# Mutational steps in a minibinder against a Francisella tularensis endonuclease domain-containing protein

The target is an endonuclease domain-containing protein from Francisella tularensis.

Target sequence (possibly a single domain): LNLDIYREKVIGNYIVDIYCDDLRLVIEIDGSSHDDKQEYESIRDLYLLGLDLKVLHIQDIDVKNNLDGVMRYLVDY

Starting binder sequence: QNLENLSLSELYELAEEELSKVIKKFKIIKEKEKKGEKVSEKENEEFKEALSIFLKAIKIFIKKEKQQ

The predicted pose of the binder on its target:
Amino acid sequence: LNLDIYREKVIGNYIVDIYCDDLRLVIEIDGSSHDDKQEYESIRDLYLLGLDLKVLHIQDIDVKNNLDGVMRYLVDY
Amino acid sequence: QNLENLSLSELYELAEEELSKVIKKFKIIKEKEKKGEKVSEKENEEFKEALSIFLKAIKIFIKKEKQQ
Repeated sequence: LNLDIYREKVIGNYIVDIYCDDLRLVIEIDGSSHDDKQEYESIRDLYLLGLDLKVLHIQDIDVKNNLDGVMRYLVDY
Repeated sequence: QNLENLSLSELYELAEEELSKVIKKFKIIKEKEKKGEKVSEKENEEFKEALSIFLKAIKIFIKKEKQQ
């Protein structure tokens, strides 16, 4: 289990919650939503996608619902 | 440590358990940092380990599911 994992990694002008370099995967653990925050996340997600990084959003509610969403996201992509 | 030997249902349960740990540990660490409290090396290592196991379990789960 030798993944290089970083917390609060700087990528461009953004600081991401979690970054796994080996998988080129950004993980955002989202605890709330706000109209301004949703707009900034969309712009950031597009920027990260442009760098060929995959962005996975995990909400801090029911773990079982999060896992189902994660599996669908990764299988379809 | 040999996740390749686990069944699909065992991999799913492992991923669920480790994701729960990741979320819980991440929130504790973030709250400590917000308060200016120190996060121990052990807390950091446990978070990274849980996340590592979660990601590997998912990777193997997807690989096995595609083979069916």

All structures and effects on binding described here are computational predictions, not measurements.

## Step 1. F26E/L51G

F26E/L51G scores about level with the starting design, which is retained. On binder helix 1, F26 lies against target D17, I18 and I29. Glutamate keeps the I29 contact and forms a salt bridge with target R7, but also sits near the target's acidic E8 and D17, so attraction and repulsion may offset each other. On helix 2, L51 meets target I5 and I27, whereas glycine only grazes I5. The contacts do not explain why losing so much nonpolar surface is tolerated.

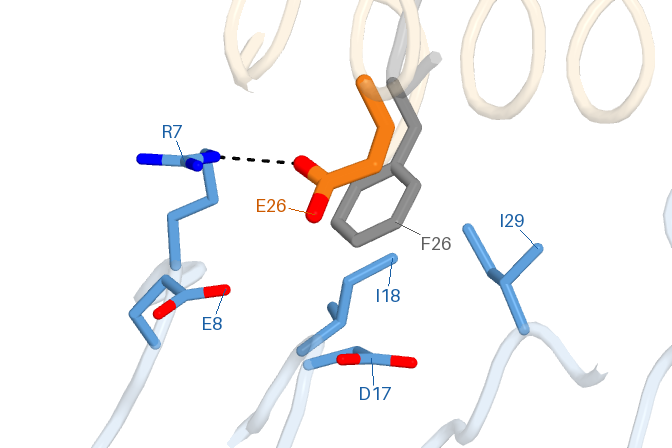
F26E beside target R7, E8, D17, I18 and I29, with the old side chain in gray, the new one in orange and target residues in blue. The close-ups each come from a single predicted structure, whose polar contacts are dashed; the description keeps to bonds found in a majority of the models.

## Step 2. F47T/L51V

F47T/L51V leaves the prediction essentially unchanged and is not carried forward. F47, on binder helix 2, rests against target R7 and I18, while the smaller threonine hardly reaches R7. Valine at binder position 51 keeps target I5 and exchanges I27 for I18. It may thus cover some of the surface that the phenylalanine vacates.

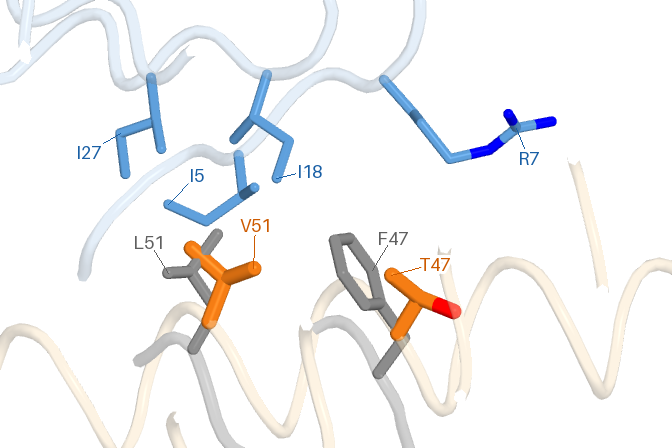
F47T/L51V with target I5, R7, I18 and I27.

## Step 3. L51Y/S52F

The L51Y/S52F variant is predicted to bind about as well as the start, which remains the best design so far. Tyrosine leaves target I5 and I27 for Y6, I18 and C20, and hydrogen bonds to the backbone of target Y19. Binder position 52, previously at the fringe of the interface, now meets target Y6. The binder also shifts, and helix 1 loses contacts with target L67 and D60 while gaining others at K64. The larger rings seem to be accommodated by rearrangement, with no net benefit.

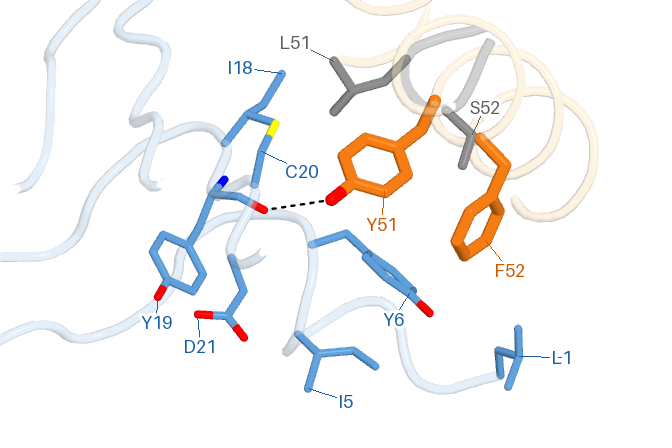
L51Y/S52F among target residues including I5, Y6, I18, Y19 and C20.

## Step 4. I29E/K30M

I29E/K30M comes out behind the start in the prediction and is dropped. On binder helix 1, I29 leans against target R7, and glutamate replaces that packing with a salt bridge. Binder K30 has no persistent partner, and methionine only brushes target E8. The new charge pair may add little because binder E33 already pairs with R7, and a more negative helix may be unwelcome near E8. The effects of the two mutations cannot be separated.

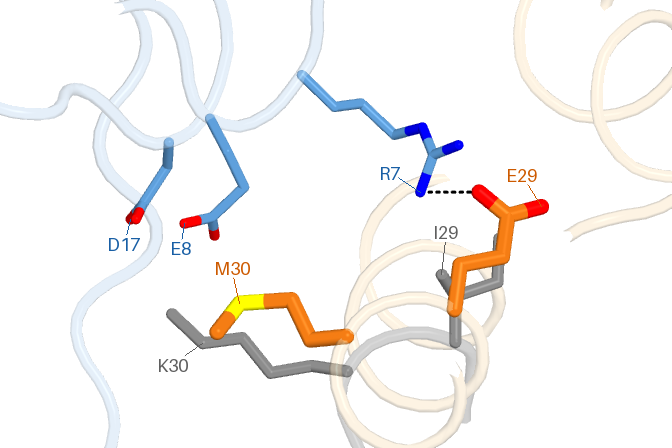
I29E/K30M with target R7, E8 and D17.

## Step 5. F54K/L55F

F54K/L55F scores far below the start and is discarded. In the starting helix 2, F54 lightly touches target L67 and V70, and L55 sits against target L3 and L23. The variant cannot be placed reliably on the target, so its contacts are unknown. Lysine could bring a charge into nonpolar surroundings, or phenylalanine could be too bulky for the leucine's site.

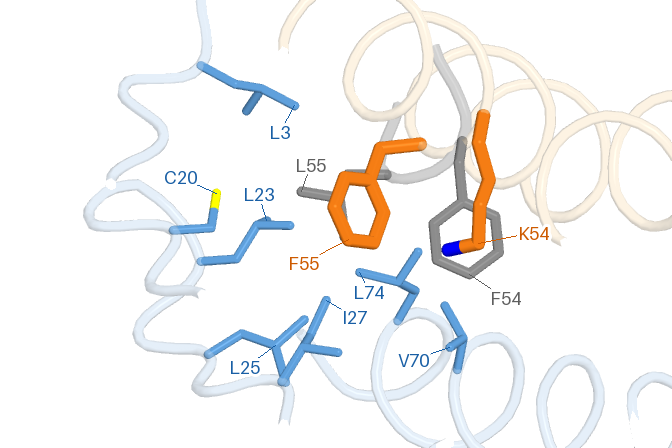
F54K/L55F with target L3, C20, L23, L25, I27, V70 and L74.

## Step 6. E16D/L51R

With E16D/L51R, predicted binding is much worse than for the start, and neither mutation is kept. Beforehand, E16 on binder helix 1 contacts target L67, and binder L51 lies against target I5 and I27. No dependable bound arrangement emerges afterwards. Since position 51 has accepted glycine, valine and tyrosine, arginine's charge among these isoleucines is a plausible cause, although the shorter side chain at position 16 may contribute.

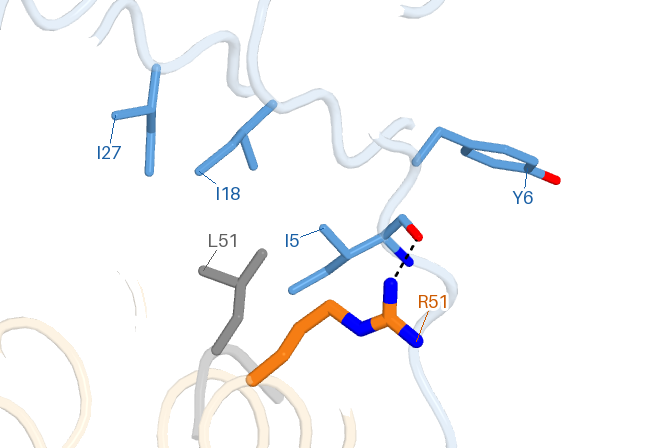
L51R with target I5, Y6, I18 and I27.

## Step 7. F26I/F47A

F26I/F47A falls far behind the start in the prediction and is set aside. The two binder phenylalanines approach target I18 from different helices, with F26 also covering target D17 and I29, and F47 target R7. The variant's placement is too uncertain to assign contacts. Each ring is replaced without net cost in step 1 or 2, which suggests that losing both is harder to absorb, though the replacements here also differ.

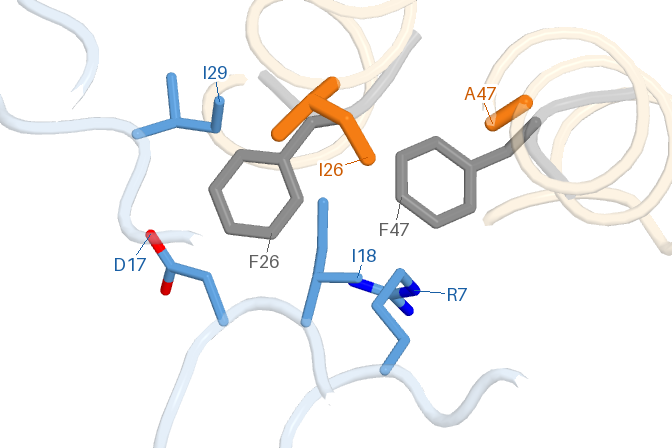
F26I/F47A with target R7, D17, I18 and I29.

## Step 8. E33Q/K48N

E33Q/K48N makes no appreciable difference to the prediction, so the start is still the best design so far. Glutamine on binder helix 1 gives up the salt bridge to target R7, but also removes a negative charge near target E8, and these effects may cancel. On helix 2, K48 lies along target I5, whereas asparagine only skims R7. Neither original contact appears essential.

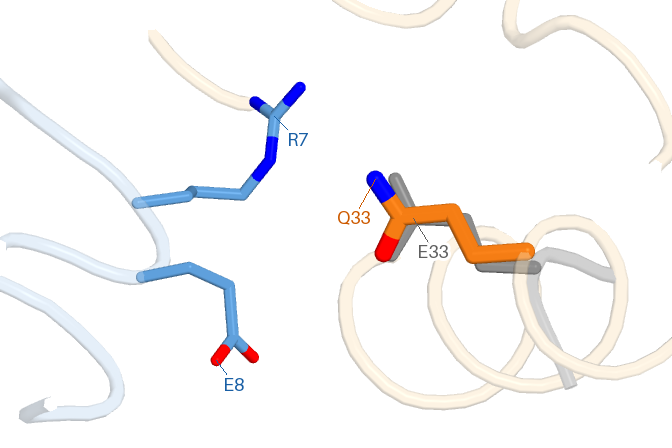
E33Q with target R7 and E8.

## Step 9. S20V/F26H

S20V/F26H comes out ahead of the start in the prediction and becomes the best design so far. Both positions are on binder helix 1. Valine meets target V63 as serine does, but offers it a better matched, nonpolar surface. Histidine keeps target D17 and I29 while releasing I18, and its polar ring may suit the neighboring aspartate. Elsewhere, binder K30 gains a salt bridge to target E8 and binder L55 reaches target I27, while binder K27 loses its salt bridge to target D60. Neither mutation can be credited alone.

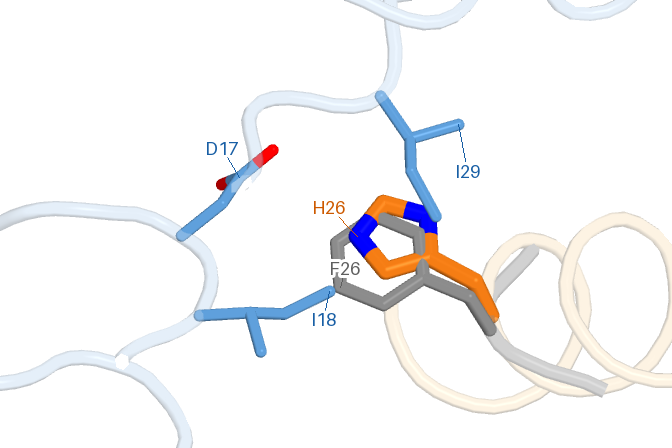
F26H with target D17, I18 and I29.

## Step 10. H26F/F47L

H26F/F47L scores below the step 9 design, so the binder keeps H26 and F47. Restoring phenylalanine at position 26 recovers its contact with target I18, while leucine at position 47 loses I18 and retains only target R7. Binder K27 pairs with target D60 again, but binder L55 leaves target I27, and binder K48 loses a hydrogen bond to the backbone of target I5. The result could reflect a preference for histidine at 26, phenylalanine at 47, or both.

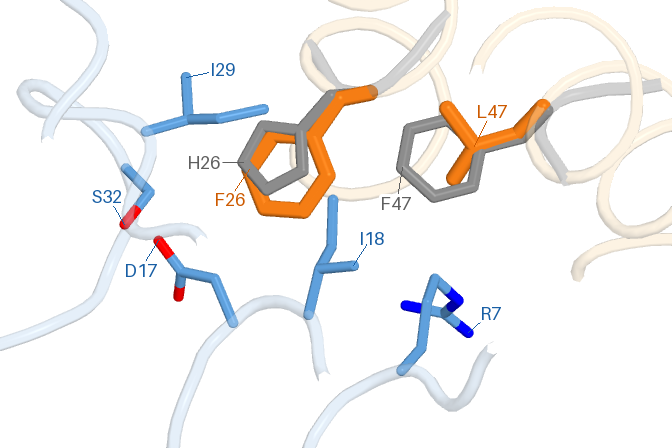
H26F/F47L with target R7, D17, I18, I29 and S32.

## Step 11. Y12S/L51R

Y12S/L51R is predicted to bind far worse than the best design so far and is not adopted. Before mutation, Y12 on binder helix 1 covers target L67 and M71 and hydrogen bonds to D68, while binder L51 sits among target I5, I18 and I27. The variant yields no trustworthy complex. Together with step 6, this strengthens the suspicion that arginine is unsuited to position 51, but removing the tyrosine ring could be costly in itself.

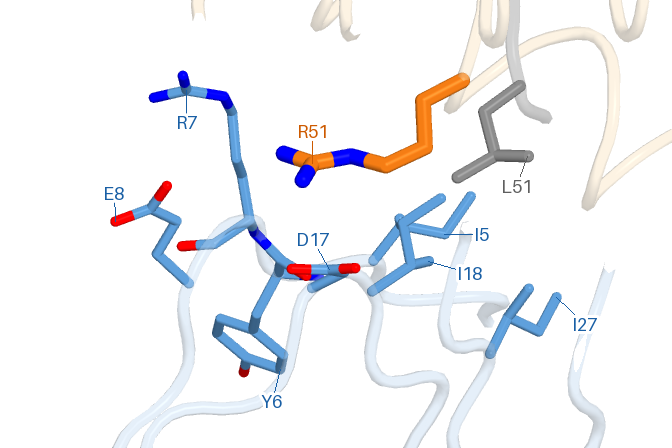
L51R among target residues including I5, R7, I18 and I27.

## Step 12. L19H/F61Y

L19H/F61Y roughly ties with the best design so far, which stays in place. Histidine on binder helix 1 preserves the leucine's contacts with target I58 and V63, adds L67 and hydrogen bonds to N66. On helix 2, tyrosine meets target M71 just as phenylalanine does. The added contacts bring no predicted gain, perhaps because the hydrogen bond only repays the cost of taking a polar ring out of water.

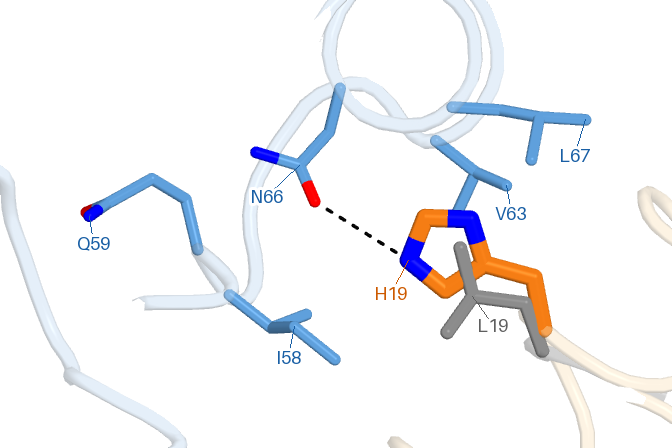
L19H with target I58, Q59, V63, N66 and L67.

## Step 13. N44E/L51V

N44E/L51V scores above the step 9 design, and both mutations are carried forward. On binder helix 2, N44 hydrogen bonds to target R7, whereas glutamate lies against the arginine and forms a salt bridge. Binder V51 keeps target I5 and I18 but no longer reaches I27. Binder I29 also gains contact with R7, and binder F54 moves from target L67 to I58. Because L51V is part of a neutral pair in step 2, the new salt bridge is an appealing explanation, but no variant isolates it.

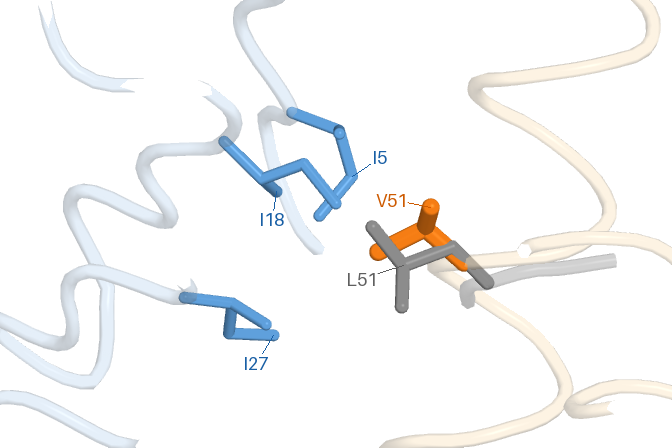
L51V with target I5, I18 and I27.

## Step 14. K56R/I62K

K56R/I62K comes out far ahead of the step 13 design in the prediction and replaces it as the best design so far. Both sites are on binder helix 2. Arginine reproduces the lysine's contacts with target L1 and L3, including the hydrogen bond to the L1 backbone. At binder position 62, lysine gives up target L74, keeps V75 and hydrogen bonds to the backbone of Y77. A long nonpolar stem with a charged tip may suit this edge of the site, although Y77 ends the modelled chain and could have different surroundings in a longer protein.

Helix 1 contacts change too: binder Y12 trades target L67 for V75, and binder E16 and V20 gain target M71 and L67, respectively. The improvement may therefore involve a broader resettling, and cannot be assigned to either mutation.

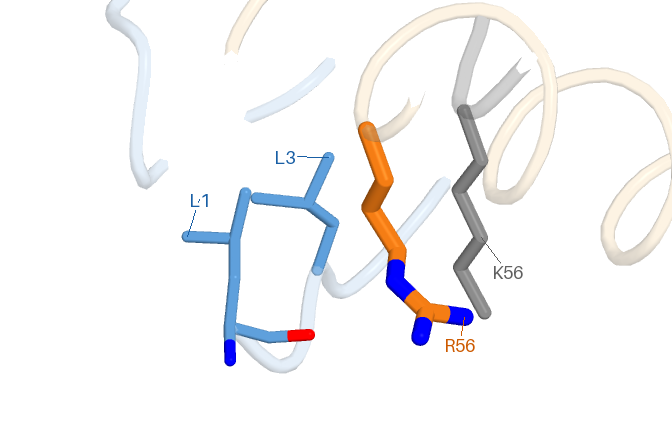
K56R with target L1 and L3.

## Step 15. Y12L/I23T

Y12L/I23T scores far below the step 14 design and is rejected. Binder Y12 spans target M71, R72 and V75, of which leucine retains only M71. Farther along helix 1, I23 contacts target I29, D60 and V63, while threonine holds only D60. Both mutations reduce nonpolar coverage, which probably outweighs the contacts gained elsewhere, such as binder L19 with target I58.

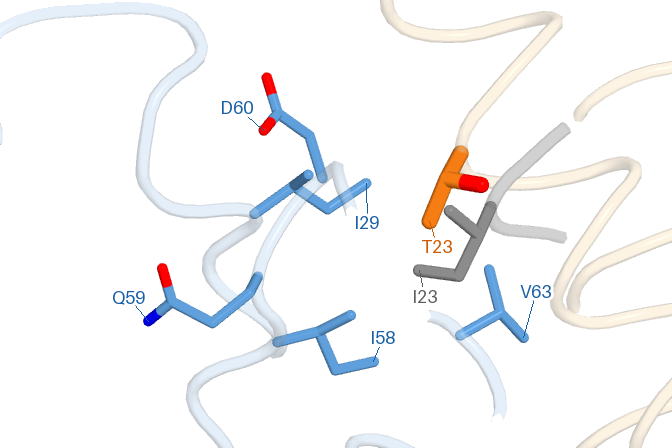
I23T with target I29, I58, Q59, D60 and V63.

## Step 16. V39Y/L55E

The prediction puts V39Y/L55E far behind the best design so far, and it is not kept. Position 39, in the binder's loop, makes only glancing contact with target R7 as either residue. Binder L55 nestles among target L3, C20, L23 and I27, whereas glutamate retains only L3 and lies near the like-charged target D4. Lost hydrophobic packing and charge repulsion make L55E the likelier cause, though it is not tested alone.

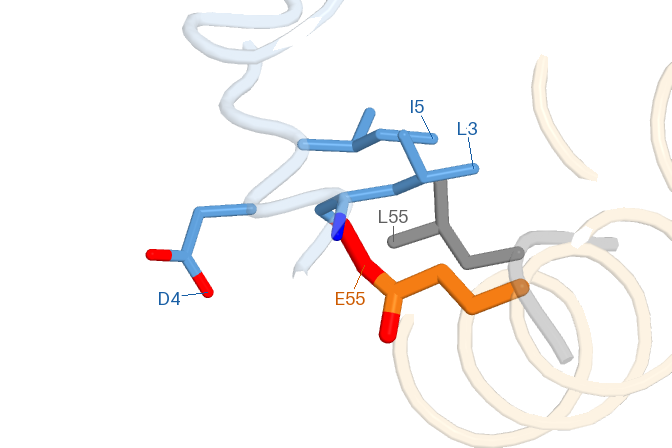
L55E with target L3, D4 and I5, with the old binder superimposed on the new pose.

## The resulting design and what the target favors

The best design overall is that of step 14. It carries S20V/F26H/N44E/L51V/K56R/I62K, has a confidently modelled interface and is predicted to bind far better than the start.

Final binder sequence: QNLENLSLSELYELAEEELVKVIKKHKIIKEKEKKGEKVSEKEEEEFKEAVSIFLRAIKIFKKKEKQQ

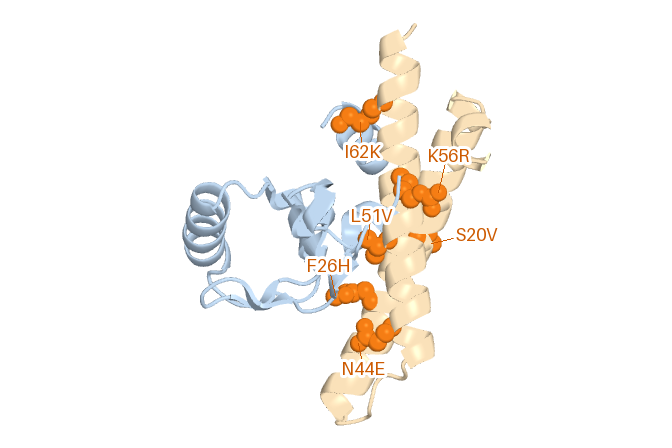
The whole final complex, with the target in pale blue, the binder in pale orange and side chains that differ from the start as orange spheres.

The predictions favor a largely nonpolar face across both binder helices, though paired mutations leave each single-position preference an inference. On helix 1, this means a large ring at position 12 against target M71, R72 and V75, and aliphatic residues at 20 and 23 against target L67, V63 and I29. On helix 2, it means phenylalanine at 47 and an uncharged residue such as valine at 51 over target I18 and I5, with F54 against target L74 and leucine at 55 among target L3, C20, L23 and I27.

Around this face, the predictions favor polar side chains with specific partners: histidine at 26 beside target D17, lysine at 30 for target E8, glutamate at 44 for target R7, and long basic residues at 56 and 62 that reach the backbone at the ends of the target chain.

They disfavor variants that place a charge at binder position 51, 54 or 55, shrink positions 12 and 23 together, or remove the rings at both 26 and 47. An added salt bridge or hydrogen bond, as at binder position 29 or 19, does not by itself ensure better predicted binding.